# Mutational analysis of a nanobody designed against glycine cleavage system H protein

The target is a bacterial glycine cleavage system H protein, the lipoyl-bearing carrier that shuttles intermediates during glycine breakdown. The site is a largely acidic surface of strands and loops, interspersed with hydrophobic side chains and bordered by a helix.

Target sequence: MNIPADLRYTKDHEWVRLENGVATIGITDYAQGELGDIVFVEMDVAEGDEVEAEAAFGTVEAVKTVSELFAPLAGTVESINEDLEDAPETVNSAPYGDGWMIRITTDDDGSGLMSAEEYAHMIGADS

Starting nanobody sequence: QVQLVESGGGVVQPGRSLRLSCAASGFTFPIFLSGWYRQAPGKQRELVASINSKTGRTNYADSVKGRFTISRDNSKNTMYLQMNSLKPEDTAVYYCAKFVRIARGETEGYWGQGTQVTVSS

All structures and effects on binding described here are predicted by computation, and none is measured experimentally. Residues are numbered sequentially along each chain, without an antibody numbering scheme. Each candidate is made from, and compared with, the baseline, meaning the best design up to that point.

## 1. F99W

F99W enlarges Phe99, in the binder's CDR3 loop, which rests against target Val66. The candidate scores about level with the baseline and is not retained. Tryptophan also reaches target Lys64 and Thr65, but the wider contact brings no evident benefit.

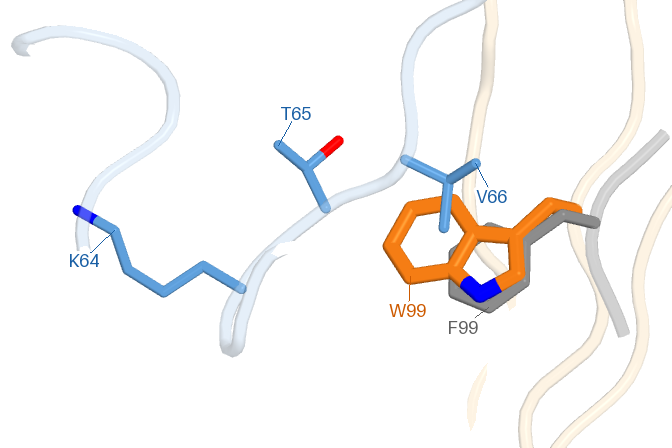
F99W, with the old side chain in gray, the new one in orange and target Lys64, Thr65 and Val66 in blue. Here and below, any dashes link polar atoms that lie close in one sampled model; the text follows the consensus of the predictions, so the two can differ.

## 2. F29L

F29L alters a CDR1 residue that makes no consistent contact with the target. The modelled interface is comparable, and Phe29 stays. Leucine likewise finds no partner, while binder Arg104 loses its hydrogen bond to the backbone of target Glu54 at no apparent cost.

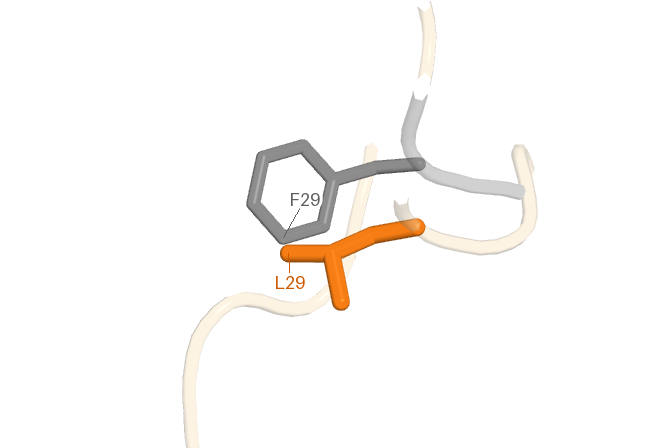
F29L, with no target residue near enough to be drawn.

## 3. L33I

Leu33 of CDR1 lies against target Glu61 and Val66, and L33I replaces it with its isomer. The modelled interface improves, and this candidate becomes the baseline. Isoleucine keeps both contacts and adds target Thr59, suggesting that branching nearer the backbone fits this strand surface better.

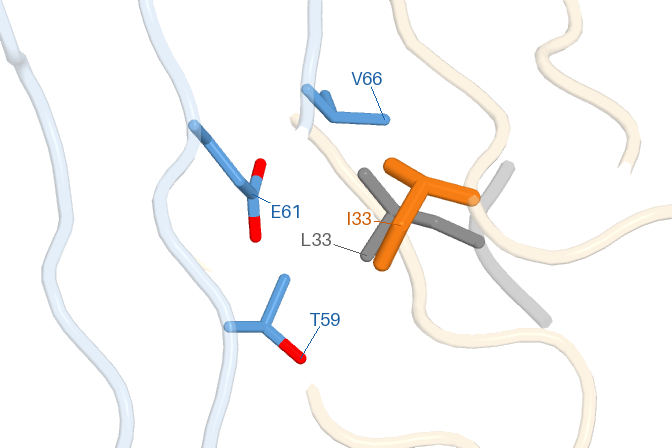
L33I beside target Thr59, Glu61 and Val66.

## 4. N59S

N59S shortens Asn59 of CDR2, which touches target Phe40 and hydrogen-bonds to target Glu61. The candidate scores far below the baseline and is discarded. The binder cannot be placed reliably, so its new contacts are unknown. Serine may be too short to maintain the contact with Phe40.

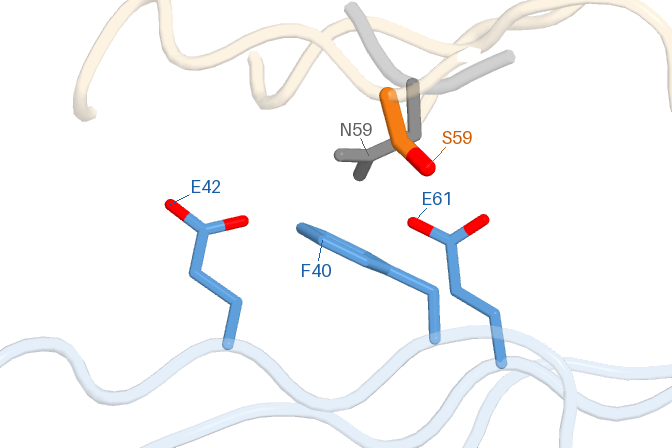
N59S near target Phe40, Glu42 and Glu61.

## 5. R104L

R104L removes a positive charge from CDR3. On the target, the arginine forms a salt bridge with Asp12, hydrogen-bonds to the Glu54 backbone and lies against Glu54 and Phe70, close to the similarly charged Lys11. The modelled interface deteriorates, so the baseline stands. No dependable binding orientation emerges, but a plausible reason is that leucine offers nothing polar to this acidic patch.

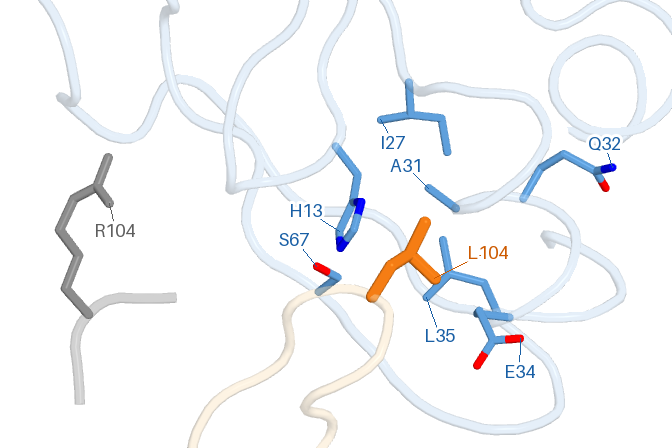
The R104L variant superimposed on the baseline pose, with target residues including His13, Glu34, Leu35 and Ser67.

## 6. N59V

N59V puts a branched hydrophobic group in place of the binder amide that meets target Phe40 and Glu61. This candidate scores below the baseline and is dropped. Its placement on the target is uncertain. Valine, like serine, is shorter than asparagine, so insufficient reach could explain both results.

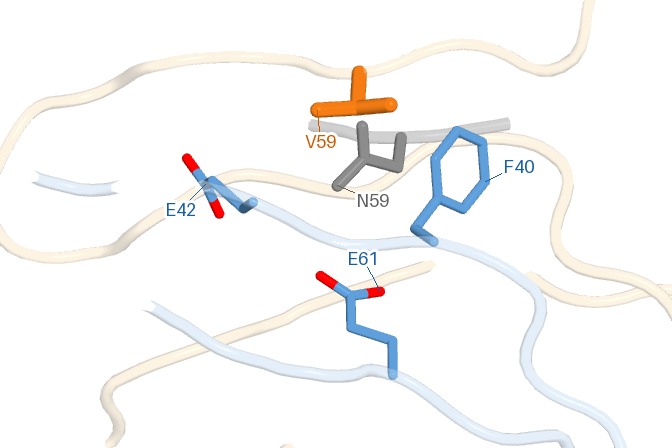
N59V near target Phe40, Glu42 and Glu61.

## 7. F99W

F99W is now made in the baseline carrying Ile33, where binder Phe99 touches target Thr65 and Val66. The candidate scores above the baseline and replaces it.

The indole ring extends to target Lys64. Binder Thr107 gains a hydrogen bond to the backbone of target Val66, while binder Asn59 loses its bond to target Glu61, which therefore seems dispensable. The larger ring may help seat CDR3. Since the same mutation is neutral in candidate 1, its value appears to depend on Ile33, which shares the Val66 contact.

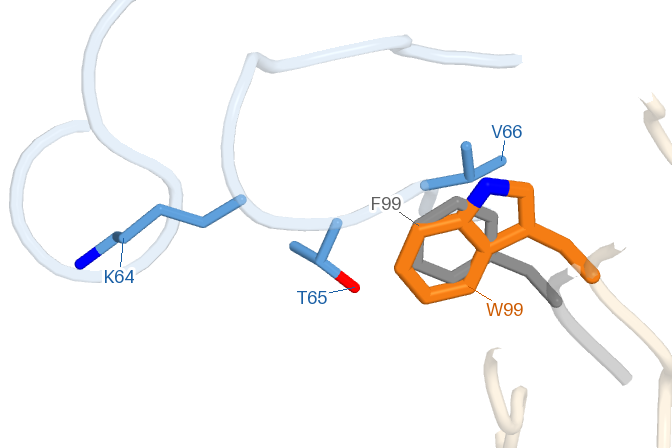
F99W against target Lys64, Thr65 and Val66.

## 8. F32V and R104H

F32V shrinks a CDR1 residue touching target Thr59, Val66 and Glu68, while R104H replaces the arginine that engages target Asp12, Glu54 and Phe70 near Lys11. The modelled interface improves, and both mutations enter the baseline.

Val32 retains only the Glu68 contact. His104 hydrogen-bonds to Asp12 and still lies against Glu54 and Phe70, though without the backbone hydrogen bond. In CDR2, Asn52 now touches target Glu42, Thr55 hydrogen-bonds to it, and Arg57 moves its salt bridge from Glu42 to target Glu85. Binder Ile33 loses target Thr59, and binder Arg101 loses its packing against target Glu68 but keeps their salt bridge.

Histidine may ease repulsion from Lys11, and valine may let the loops settle differently. Neither mutation is tested alone, so the gain belongs to the pair.

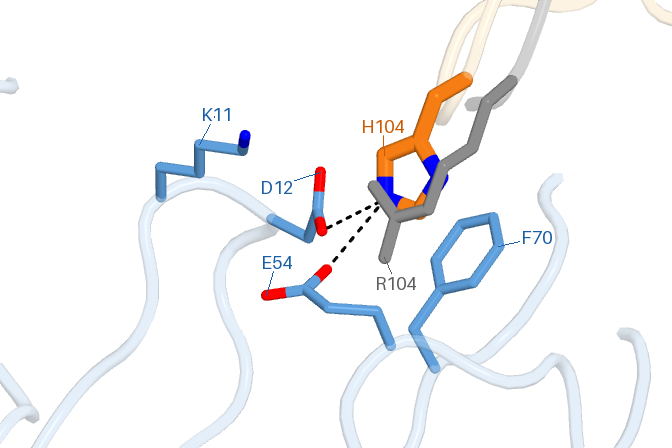
R104H among target Lys11, Asp12, Glu54 and Phe70.

## 9. N52R

N52R places a long, positive side chain where binder Asn52 touches target Glu42. The result scores below the baseline, and Asn52 is kept.

Arginine preserves that contact and hydrogen-bonds to target Thr59. Around Glu42, binder Thr55 loses its hydrogen bond, binder Asn59 gains one, and binder Arg57 forms a salt bridge in place of the one with target Glu85. The bulky group may disturb this polar network without sufficient compensation.

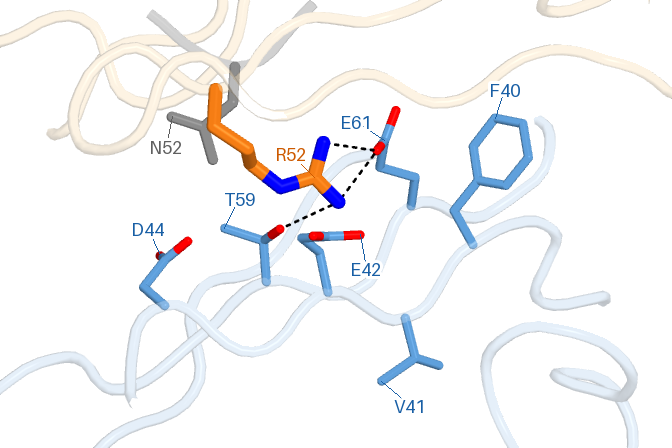
N52R with target residues including Glu42, Asp44 and Thr59.

## 10. R57F

Binder Arg57 rests on target Glu42 and pairs with target Glu85; R57F substitutes an uncharged ring. The modelled interface neither improves nor deteriorates appreciably, leaving the baseline in place. Phenylalanine keeps the Glu42 contact without the salt bridge, which suggests that this charge pair contributes little.

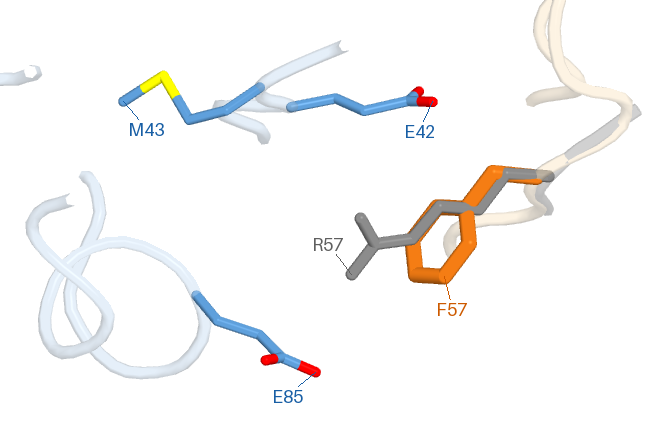
R57F near target Glu42, Met43 and Glu85.

## 11. N52K

N52K exchanges binder Asn52, in contact with target Glu42, for a flexible, positively charged residue. The candidate scores on a par with the baseline and is not adopted.

Lysine lies against target Asp44 and Thr59, forming a salt bridge with the former and a hydrogen bond with the latter. Binder Ile33 also regains Thr59. The network around Glu42 rearranges as it does with N52R, so the added Asp44 pairing may offset a cost common to both mutations.

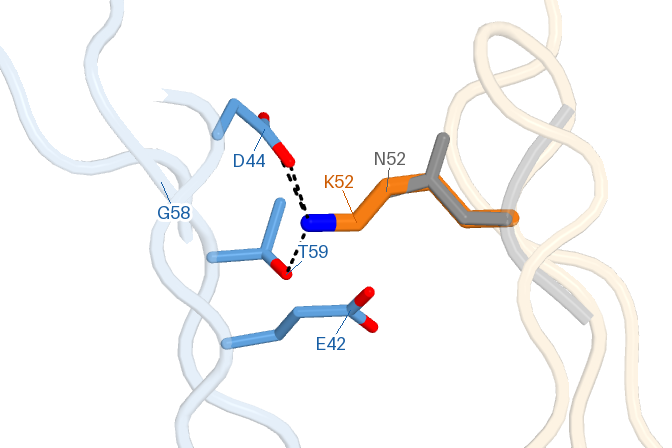
N52K beside target Glu42, Asp44, Gly58 and Thr59.

## 12. H104G

H104G removes the binder side chain that hydrogen-bonds to target Asp12 and lies against target Glu54 and Phe70. The modelled interface deteriorates sharply, and His104 remains.

Glycine only grazes Asp12 and Phe70. Binder Leu47 loses target Val39 and binder Trp99 loses target Lys64, although binder Arg57 gains a salt bridge with target Glu42. Together with R104L, this suggests that the position needs both bulk and polarity. Glycine may also loosen CDR3.

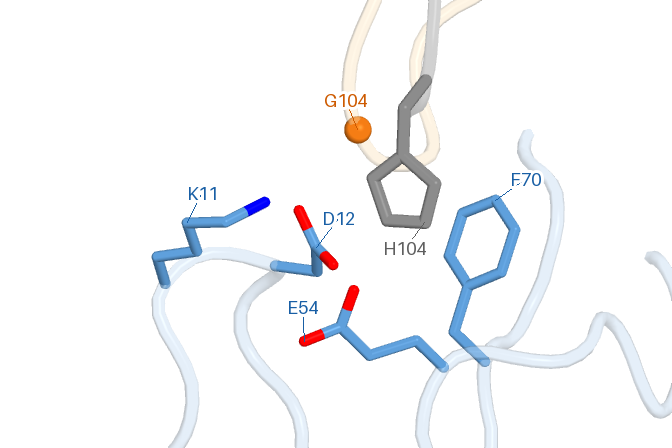
H104G among target Lys11, Asp12, Glu54 and Phe70.

## 13. W99F

W99F restores the starting residue where binder Trp99 spans target Lys64, Thr65 and Val66. The candidate scores below the baseline, so tryptophan stays. The smaller ring misses Lys64, binder Thr107 loses its hydrogen bond to the Val66 backbone, and binder Leu47 leaves target Val39. As in candidate 7, the indole appears to support contacts beyond its own.

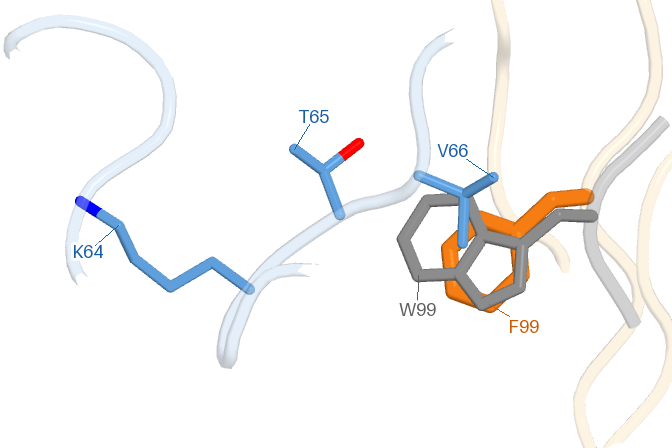
W99F against target Lys64, Thr65 and Val66.

## 14. I33Y

I33Y introduces a large aromatic residue where binder Ile33 meets target Glu61 and Val66. It scores far below the baseline and is rejected. The prediction settles on no reliable arrangement of the complex. Because leucine and isoleucine are both accommodated, crowding by tyrosine is a likely explanation.

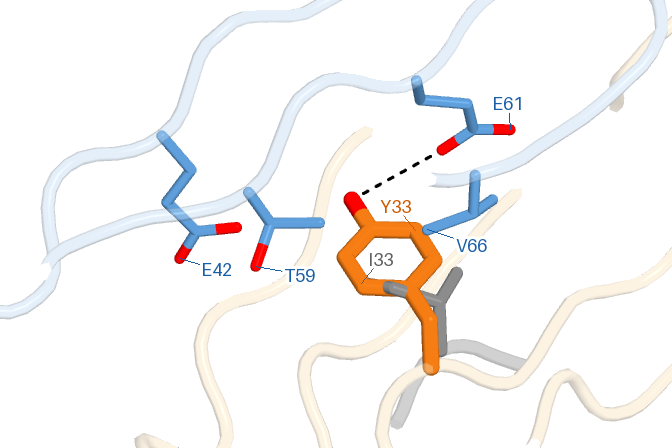
I33Y near target Glu42, Thr59, Glu61 and Val66.

## 15. R57H

R57H puts a shorter, mostly neutral ring in place of the binder arginine that contacts target Glu42 and Glu85. The candidate scores about the same as the baseline, which is retained. Like phenylalanine, histidine touches Glu42 without bridging to Glu85, again implying that the charge is optional.

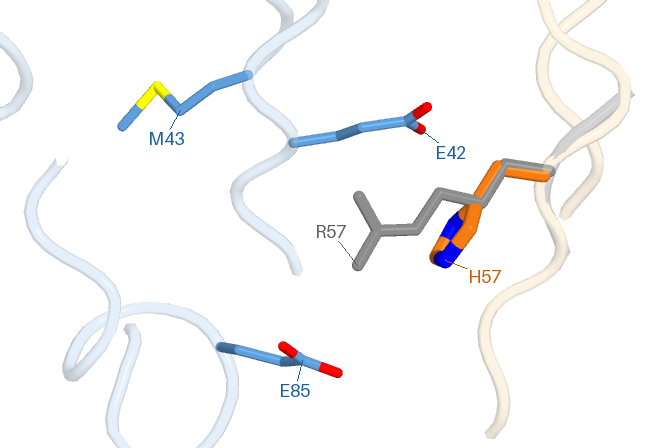
R57H near target Glu42, Met43 and Glu85.

## 16. S50T and N59R

S50T adds a methyl group to binder Ser50, which hydrogen-bonds to target Glu61, and N59R lengthens binder Asn59, which touches target Phe40. The modelled interface holds steady, and neither mutation is carried forward.

Thr50 keeps the hydrogen bond and also packs against Glu61. Arg59 maintains the Phe40 contact and adds a salt bridge with target Glu85. The extra contacts yield no net gain, and the separate effects are unresolved, but tolerance of arginine fits a need for reach at binder position 59.

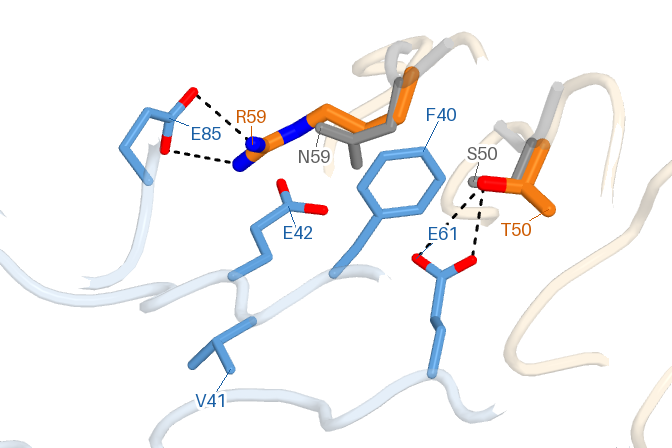
S50T and N59R with target residues including Phe40, Glu61 and Glu85.

## Final design

The best design is candidate 8, which carries F32V, L33I, F99W and R104H. It scores far above the starting nanobody, and its interface is predicted with moderate confidence.

Final sequence: QVQLVESGGGVVQPGRSLRLSCAASGFTFPIVISGWYRQAPGKQRELVASINSKTGRTNYADSVKGRFTISRDNSKNTMYLQMNSLKPEDTAVYYCAKWVRIAHGETEGYWGQGTQVTVSS

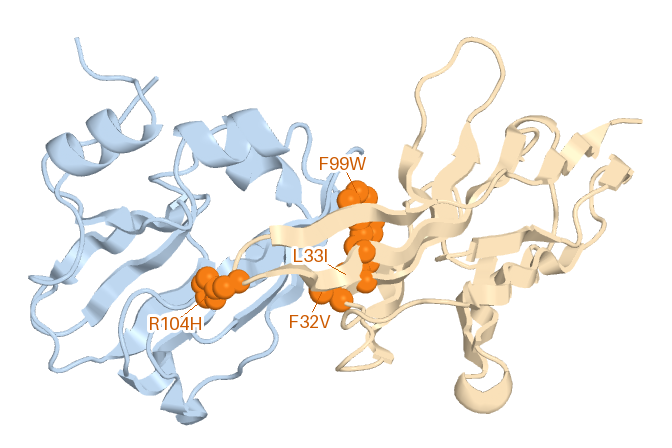
The final complex, with the target in pale blue, the binder in pale orange and side chains that differ from the start as orange spheres.

## What the target wants from a binder

The predictions favor closely fitted hydrophobic packing around target Val66: a compact, branched isoleucine at binder position 33 and, alongside it, a tryptophan at 99 that extends to target Lys64. At binder position 104, they favor a sizeable polar side chain that engages target Asp12 while covering Glu54 and Phe70. Histidine fills this role, although its advantage over arginine is seen only together with binder Val32.

In CDR2, position 59 appears to need enough length to reach target Phe40. The best design also keeps small polar residues at 50, facing target Glu61, and at 52 and 55, facing target Glu42. Binder position 57 is permissive, accepting arginine, phenylalanine or histidine.

The predictions disfavor tyrosine at binder position 33, arginine at 52, serine or valine at 59, a return to phenylalanine at 99, and leucine or glycine at 104. Although the site is acidic, none of the candidates that add positive charge scores above its baseline, so side-chain fit appears to matter more than additional salt bridges.